How does a small protein hold on to a surface where aromatic rings lie among acidic and basic side chains? Covering the rings takes nonpolar contact, yet any charge buried along the way needs a partner to replace the water it loses. That was the problem posed by our target, a nucleotidyltransferase domain-containing protein from Pseudanabaena.

The target sequence: MSKTALELTLHERKAYCPARNLDSLQDEARWTEAWKIVHKIASLLRDRYRTKQIIVFGSLTNKERFTRYSDIDLAISGLTFKQFYQAVDDIELLARDFKVDLVNLDRCRQSVAERINREGLAI

The starting binder, a 64-residue minibinder: MSVKEMVEKVLEAIPEEEREKFLRDLRNFMKQNDLDDGDSPELREEIKELGEYLSGGGIYFDFN

Backbone model:
């Protein structure tokens, strides 16, 4: 089955970056915090909603592209219109310091869904 | 009815404290889907559904 961000974090802890600077350390810490929030969001979605898919996409899927200014990009399916907007509200409260961009795979344009499925990480 | 008029009617009908949320969520939907500020079936449906949700479900919008 697919690995989680926690398994990636273990590998990252063993890797040492010799070219440290304050911005790089802040970016890496933010990336780690973002994945912690993603896991909490996934638990909420599975517990409260009948979520069919949860896909992480955008810069969060690539540690080197993720900065302290990056949003969390998520795509989900299997919710009604009402449930989707309830989930937006629930996630906003949970994510506090992060902006979460939530895409509804059931209502987005086909080209957007295809790109997310191609480039995203299903969790 | 134009998309602008639809947005205006939703803003008038929903609680004042929900107006910023409506506009933010609608803009996010448009950005996520590369929609123009123009007129499309997808945009019209989203305005209706989001407006009904933020009104607490007690309002039905008929834009015909």
């Amino acid at each position: 089955m697919s690995k989680t961000a926690l398994e990636l974090t273990l590998h990252e802890r063993k890797a040492y970056c010799p070219a440290r600077n304050l911005d790089s350390l802040q970016d890496e810490a933010r990336w780690t915090e973002a994945w912690k929030i993603v896991h909490k969001i996934a638990s909420l979605l599975r517990d409260r909603y009948r979520t069919k898919q949860i896909i992480v996409f955008g810069s969060l899927t690539n540690k080197e592209r993720f900065t302290r200014y990056s949003d969390i990009d998520l795509a989900i399916s299997g919710l009604t219109f009402k449930q989707f907007y309830q989930a937006v509200d629930d996630i906003e409260l949970l994510a506090r310091d992060f902006k979460v961009d939530l895409v509804n795979l059931d209502r987005c344009r086909q080209s957007v869904a295809e790109r997310i499925n191609r480039e995203g990480l299903a969790i | 009815m134009s998309v602008k008029e639809m947005v205006e009617k939703v803003l008038e009908a929903i609680p004042e404290e929900e107006r910023e949320k409506f506009l933010r969520d609608l803009r996010n939907f448009m950005k996520q889907n590369d929609l123009d500020d123009g007129d499309s079936p997808e945009l019209r449906e989203e305005i209706k559904e989001l407006g009904e949700y933020l009104s607490g479900g007690g309002i039905y919008f008929d834009f015909n």

Every structure here was modelled, and every verdict on binding was a prediction from those models, never a measurement.

At the outset, the binder's second helix and the following loop ran from target D89 and E92, past a strand carrying D101, L102 and V103, to the loop bearing C108 and R109. Its third helix lay against target F81 and Y85. A script made the replacements, and each candidate was compared with the template, meaning the best design up to that point.

We begin with N28R+N33M, in the second helix. Binder N28 had grazed target K99, while N33 had rested on C108 and hydrogen-bonded to the backbone of R109. The modelled interface came out worse than the template's. Neither new residue could be placed with confidence. Methionine could not have repeated the asparagine's side-chain hydrogen bonding, but the two replacements were never separated, so neither could be blamed alone.

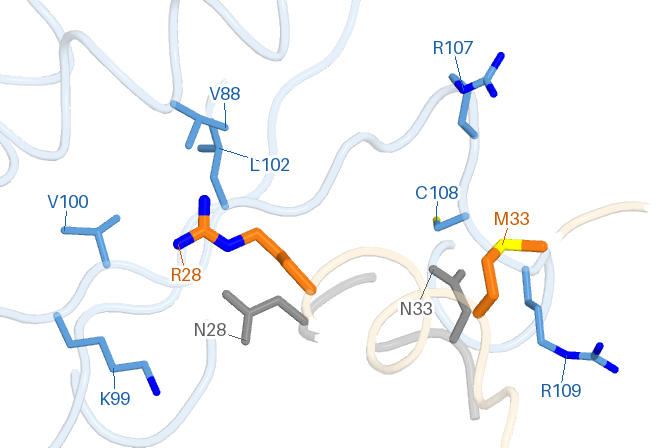
N28R+N33M near target K99, C108 and R109, with old side chains in gray, new ones in orange and target residues in blue. Throughout, dashed lines are the polar contacts of just the one model drawn; a bond that most other predictions lack is treated as absent in the text.

D34E lengthened a loop residue whose backbone had hydrogen-bonded to target R109. Here predicted binding improved, and the candidate became the template. The glutamate formed a salt bridge with target R115. It was tempting to credit the charges, but a longer side chain may simply have suited this loop better than aspartate.

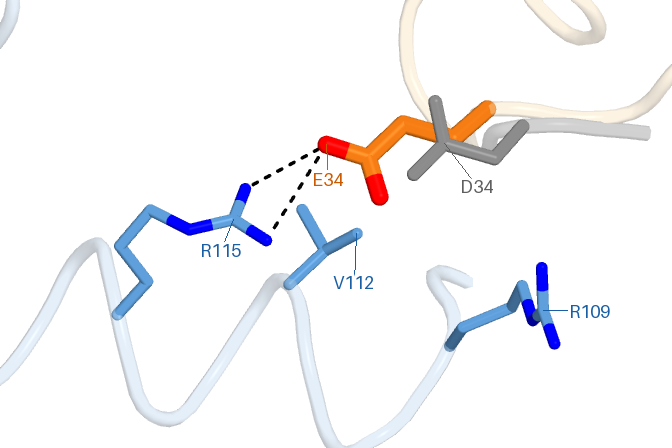
D34E with target R109, V112 and R115.

F29V shrank a second-helix residue that had only brushed target R107. As a result, much of the predicted affinity was lost, and the model gave no reliable pose for the valine. So faint a contact hardly explained this. The ring may have supported the binder's own fold, and β-branched valine is also a poorer helix former.

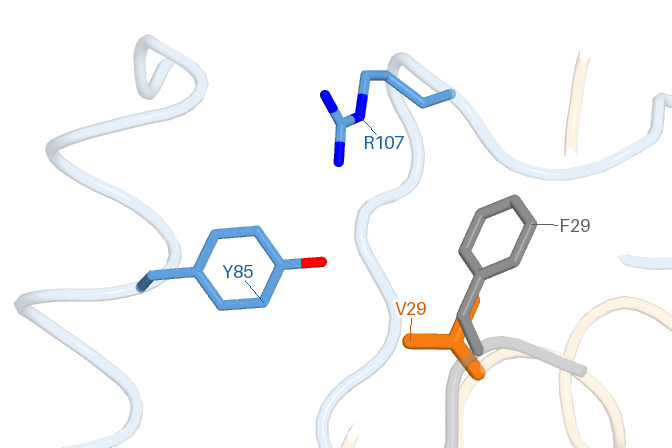
F29V with target Y85 and R107.

E49K reversed a charge in the third helix, where the glutamate had leaned on target F81. The interface was predicted to beat the template's, and the replacement was carried forward. The lysine packed against both F81 and target R107, despite the nearby like charge. Its long aliphatic stem may have covered the ring better, or it may have eased the crowding of acids on this helix.

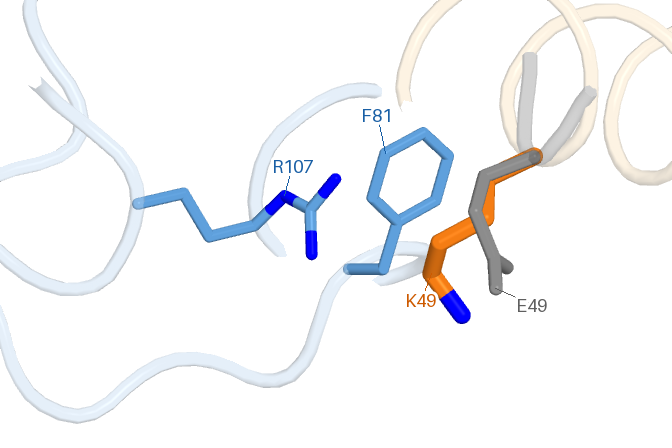
E49K with target F81 and R107.

G58K added a side chain at a loop position that had no lasting contact with the target. Computed binding improved, and this became the template. The lysine found no lasting partner either, so the contacts left the gain unexplained.

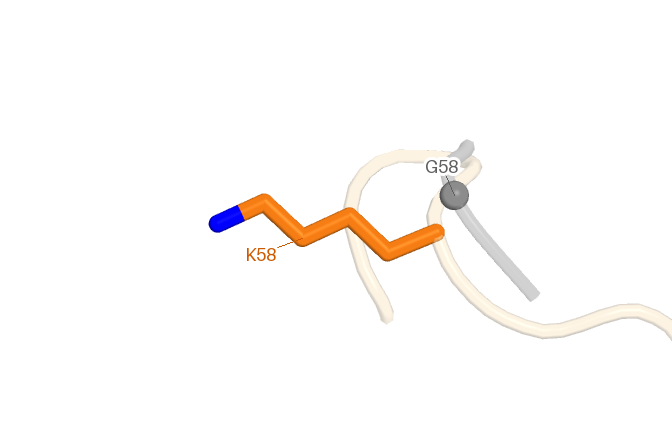
G58K, with no target residue near enough to be drawn.

D25L+E46Q removed two acids. Binder D25, in the second helix, had lain against target Y85. E46, in the third, had touched F81, hydrogen-bonded to Y85 and formed a salt bridge with R107. With this pair, predicted affinity was gained, and both replacements entered the template. The leucine packed on Y85, and the glutamine kept the F81 contact and the hydrogen bond without the salt bridge. Binder K21 stopped packing on target D89. Neutral groups probably cost less to bury beside the aromatic rings, though the credit could not be divided.

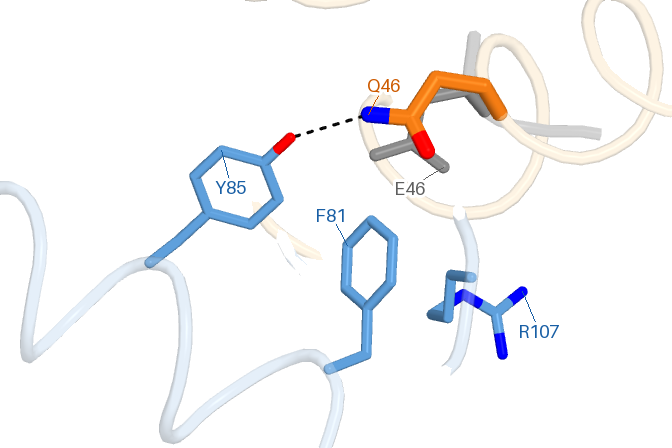
The E46Q replacement with target F81, Y85 and R107.

L25Y put a ring in place of the leucine lying on target Y85. This interface was judged likely worse than the template's. The tyrosine reached target F84 and V88 as well as Y85, and binder K21 gained contacts too. However, binder Q46 lost its hydrogen bond to Y85, K49 left R107, and Y53 left F81. The extra bulk seemed to have won local contacts by unseating the third helix.

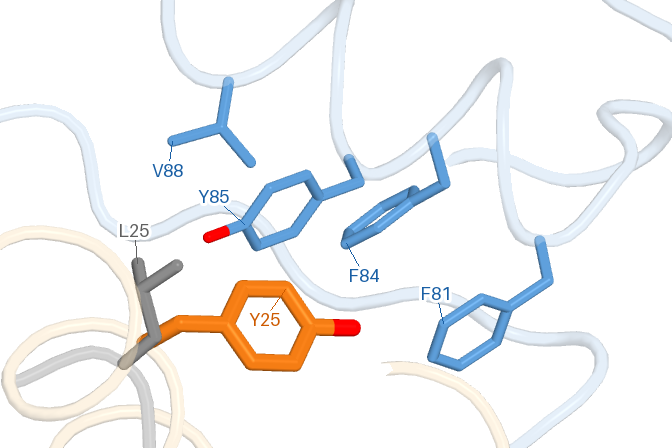
L25Y with target F81, F84, Y85 and V88.

S40W placed the largest side chain at a loop position with no regular partner on the target. Predicted binding held about level, so the template stayed. The tryptophan did settle against target C108 and R109, but contact at this edge apparently earned little.

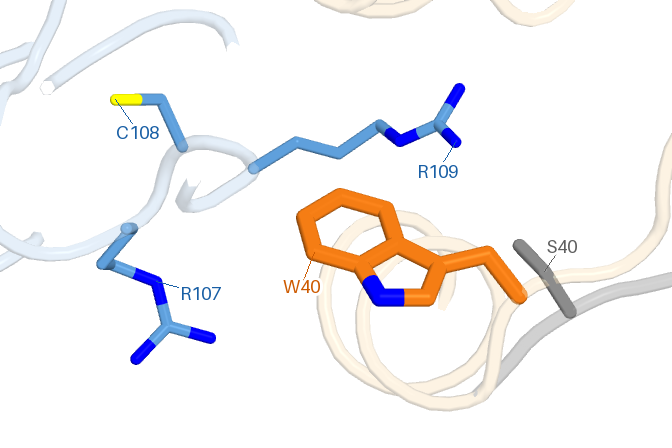
S40W with target R107, C108 and R109.

Q32L+Q46L exchanged two amides for hydrocarbon. Binder Q32, in the second helix, had packed on target D101 and V103 and hydrogen-bonded to D101 and the L102 backbone. Q46 had touched F81 and hydrogen-bonded to Y85. The result was a large loss of predicted affinity. Both leucines kept the packing, but the hydrogen bonds vanished. Binder E18 and K21 made new contacts with Y85, while K49 slipped off R107 and Y53 off F81. Stranded polar groups on the target were a likely cost, though this pair alone could not show which position mattered more.

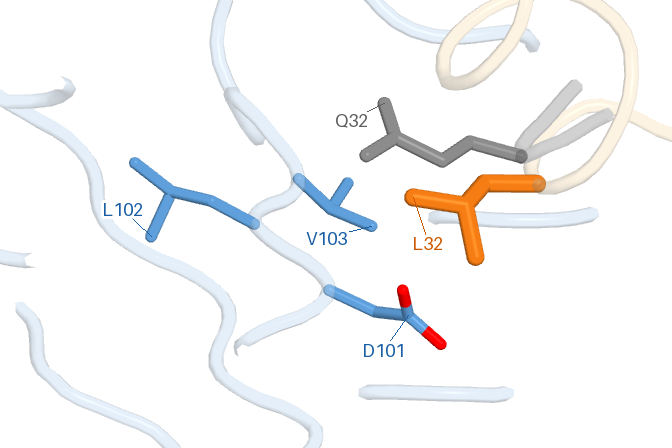
The Q32L replacement with target D101, L102 and V103.

K21Y replaced the second-helix lysine that had formed a salt bridge with target D89. The modelled interface fell below the template's. The tyrosine hydrogen-bonded to the same aspartate, but a neutral hydroxyl was presumably a weaker match for that carboxylate than a positive charge.

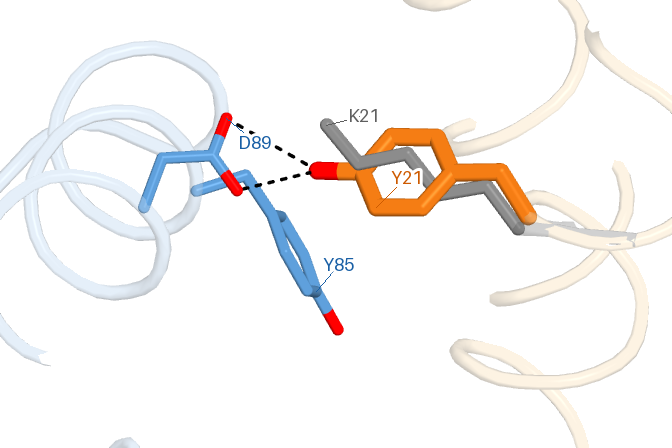
K21Y with target Y85 and D89.

L50A trimmed a third-helix leucine that had spanned target F81 and Y85. In the prediction, binding worsened sharply. The alanine touched only Y85, and neighbouring binder K49 drew away from target R107. The leucine had probably filled the space by the two rings, which a methyl group could not do.

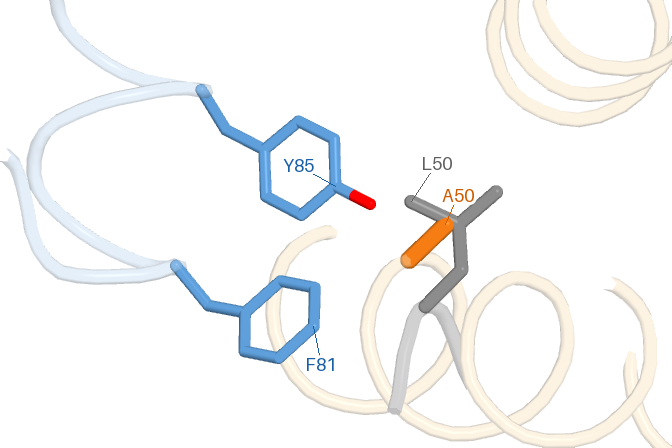
L50A with target F81 and Y85.

E42Q neutralized a third-helix residue that had just skimmed target R109. Predicted affinity was neither appreciably gained nor lost, and the template was retained. The glutamine packed on R109 while binder L35 let go of it, so one contact may merely have stood in for another.

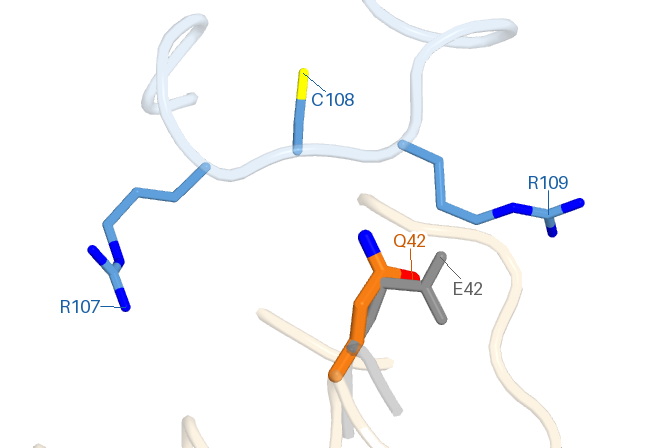
E42Q with target R107, C108 and R109.

Q32F changed the glutamine that had been hydrogen-bonded to target D101 and the L102 backbone. The computed interface was far worse than the template's. The ring packed on target F57, D101 and V103, and binder K31 gained a salt bridge to D101. But both of the glutamine's hydrogen bonds were gone, and binder Y53 lost F81. As with leucine, nonpolar contact seemed unable to substitute for polar pairing along this strand.

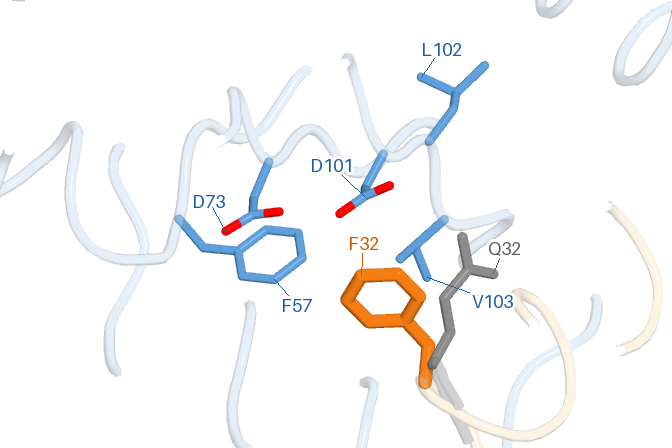
Q32F with target F57, D101, L102 and V103.

K49R swapped one base for another where the lysine had packed on target F81 and R107. Modelled binding held, and the lysine stayed in the template. The arginine kept F81 and remained near R107 without packing on it. That suggested the R107 packing was dispensable, and that either long, basic side chain would serve.

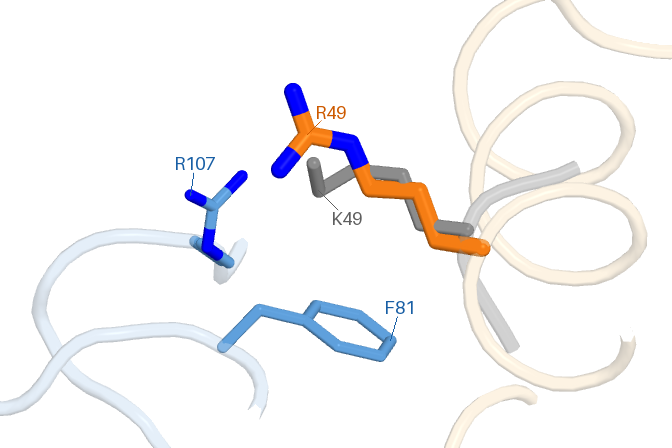
K49R with target F81 and R107.

E34K reversed the charge of the loop residue salt-bridged to target R115. As a result, expected affinity barely moved, and the template was unchanged. The lysine now put a positive charge near the arginine. The salt bridge was therefore probably worth little, and the earlier gain more plausibly came from greater length or from removing aspartate.

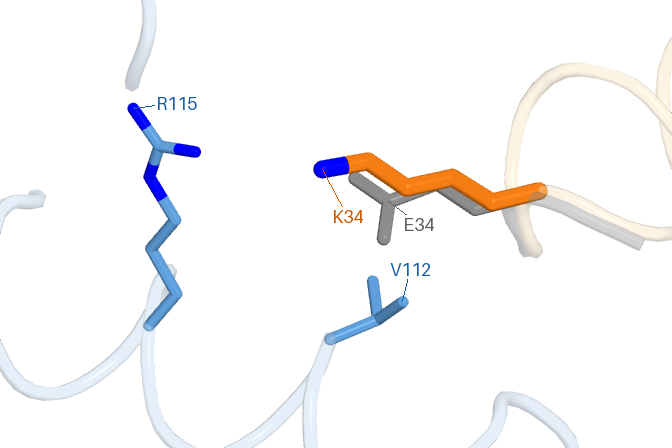
E34K with target V112 and R115.

Q46L, this time alone, replaced the glutamine that had touched target F81 and hydrogen-bonded to Y85. Its interface was predicted to be worse than the template's. The leucine packed on both rings, and binder N33 gained a backbone hydrogen bond to target R109, but the bond to Y85 was lost. That tyrosine appeared to need a polar partner. The decline was smaller than with Q32L+Q46L, implying that Q32L had added a penalty of its own.

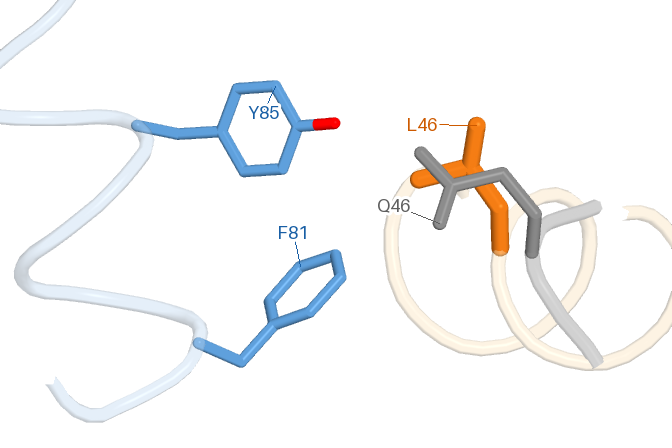
Q46L with target F81 and Y85.

L25N put an amide of similar size in place of the leucine on target Y85. Predicted binding worsened greatly. The asparagine still touched Y85. Elsewhere, binder E42 paired with target R109, and binder K31 approached the like-charged target K99. A polar group was probably costly against the ring, and asparagine also favors helices less than leucine does. Together with the tyrosine result, this pointed to a need for a medium-sized hydrophobic residue.

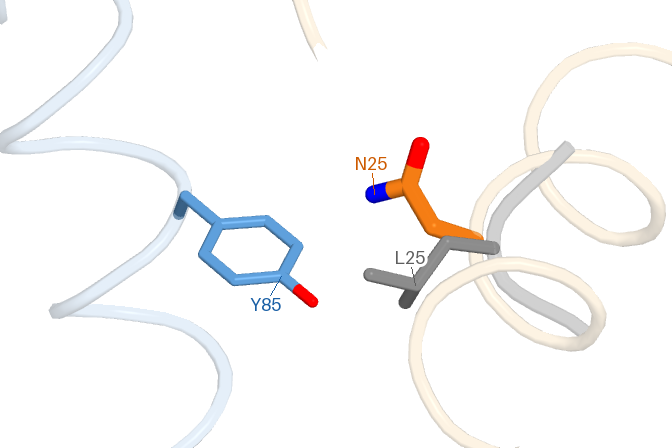
L25N with target Y85.

E45R reversed a third-helix charge that had formed a salt bridge with target R107. In the model, affinity was essentially neither gained nor lost, and the template stood. The arginine made no persistent contact with the target. The bridge had presumably contributed little, as is common when water competes for both charges.

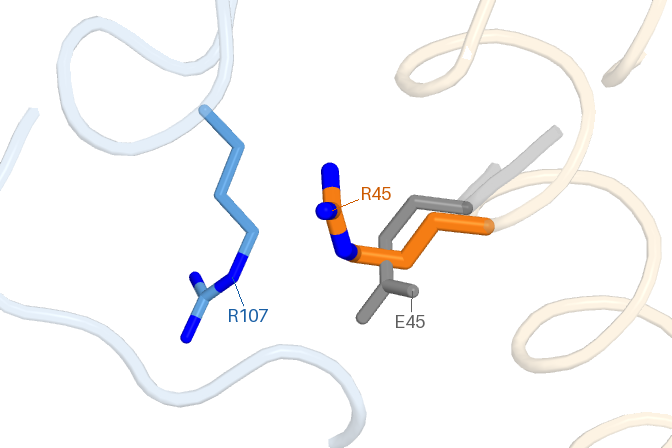
E45R with target R107.

The best design overall was thus the template carrying D25L+D34E+E46Q+E49K+G58K. It was predicted to bind far better than the start, with a confidently modelled interface.

Its sequence: MSVKEMVEKVLEAIPEEEREKFLRLLRNFMKQNELDDGDSPELREQIKKLGEYLSGGKIYFDFN

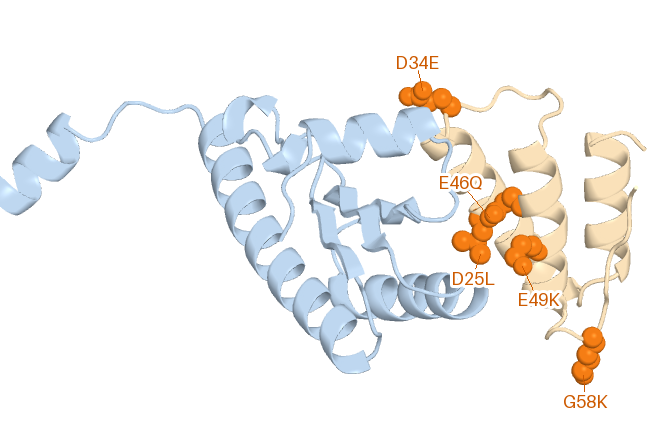
The final complex, with the target in pale blue, the binder in pale orange and the side chains that differ from the start as orange spheres.

So what did this target want? The predictions favored a close, largely nonpolar cover for target F81 and Y85. That meant leucines at binder positions 25 and 50 and a long, basic side chain at 49, alongside Y53, which was never varied. They also favored specific polar partners: binder Q46 for target Y85, Q32 for D101 and the L102 backbone, and K21 for D89. Binder F29 was best left in place, and K58 helped without an evident contact.

The edges were more forgiving in the models. Binder position 34 accepted a long side chain of either charge, while the replacements at 40, 42 and 45 changed little. What the predictions argued against was shrinking the residues at 29 or 50, making 25 bulky or polar, and giving up the hydrogen bonds at 32 and 46 for more hydrophobic contact.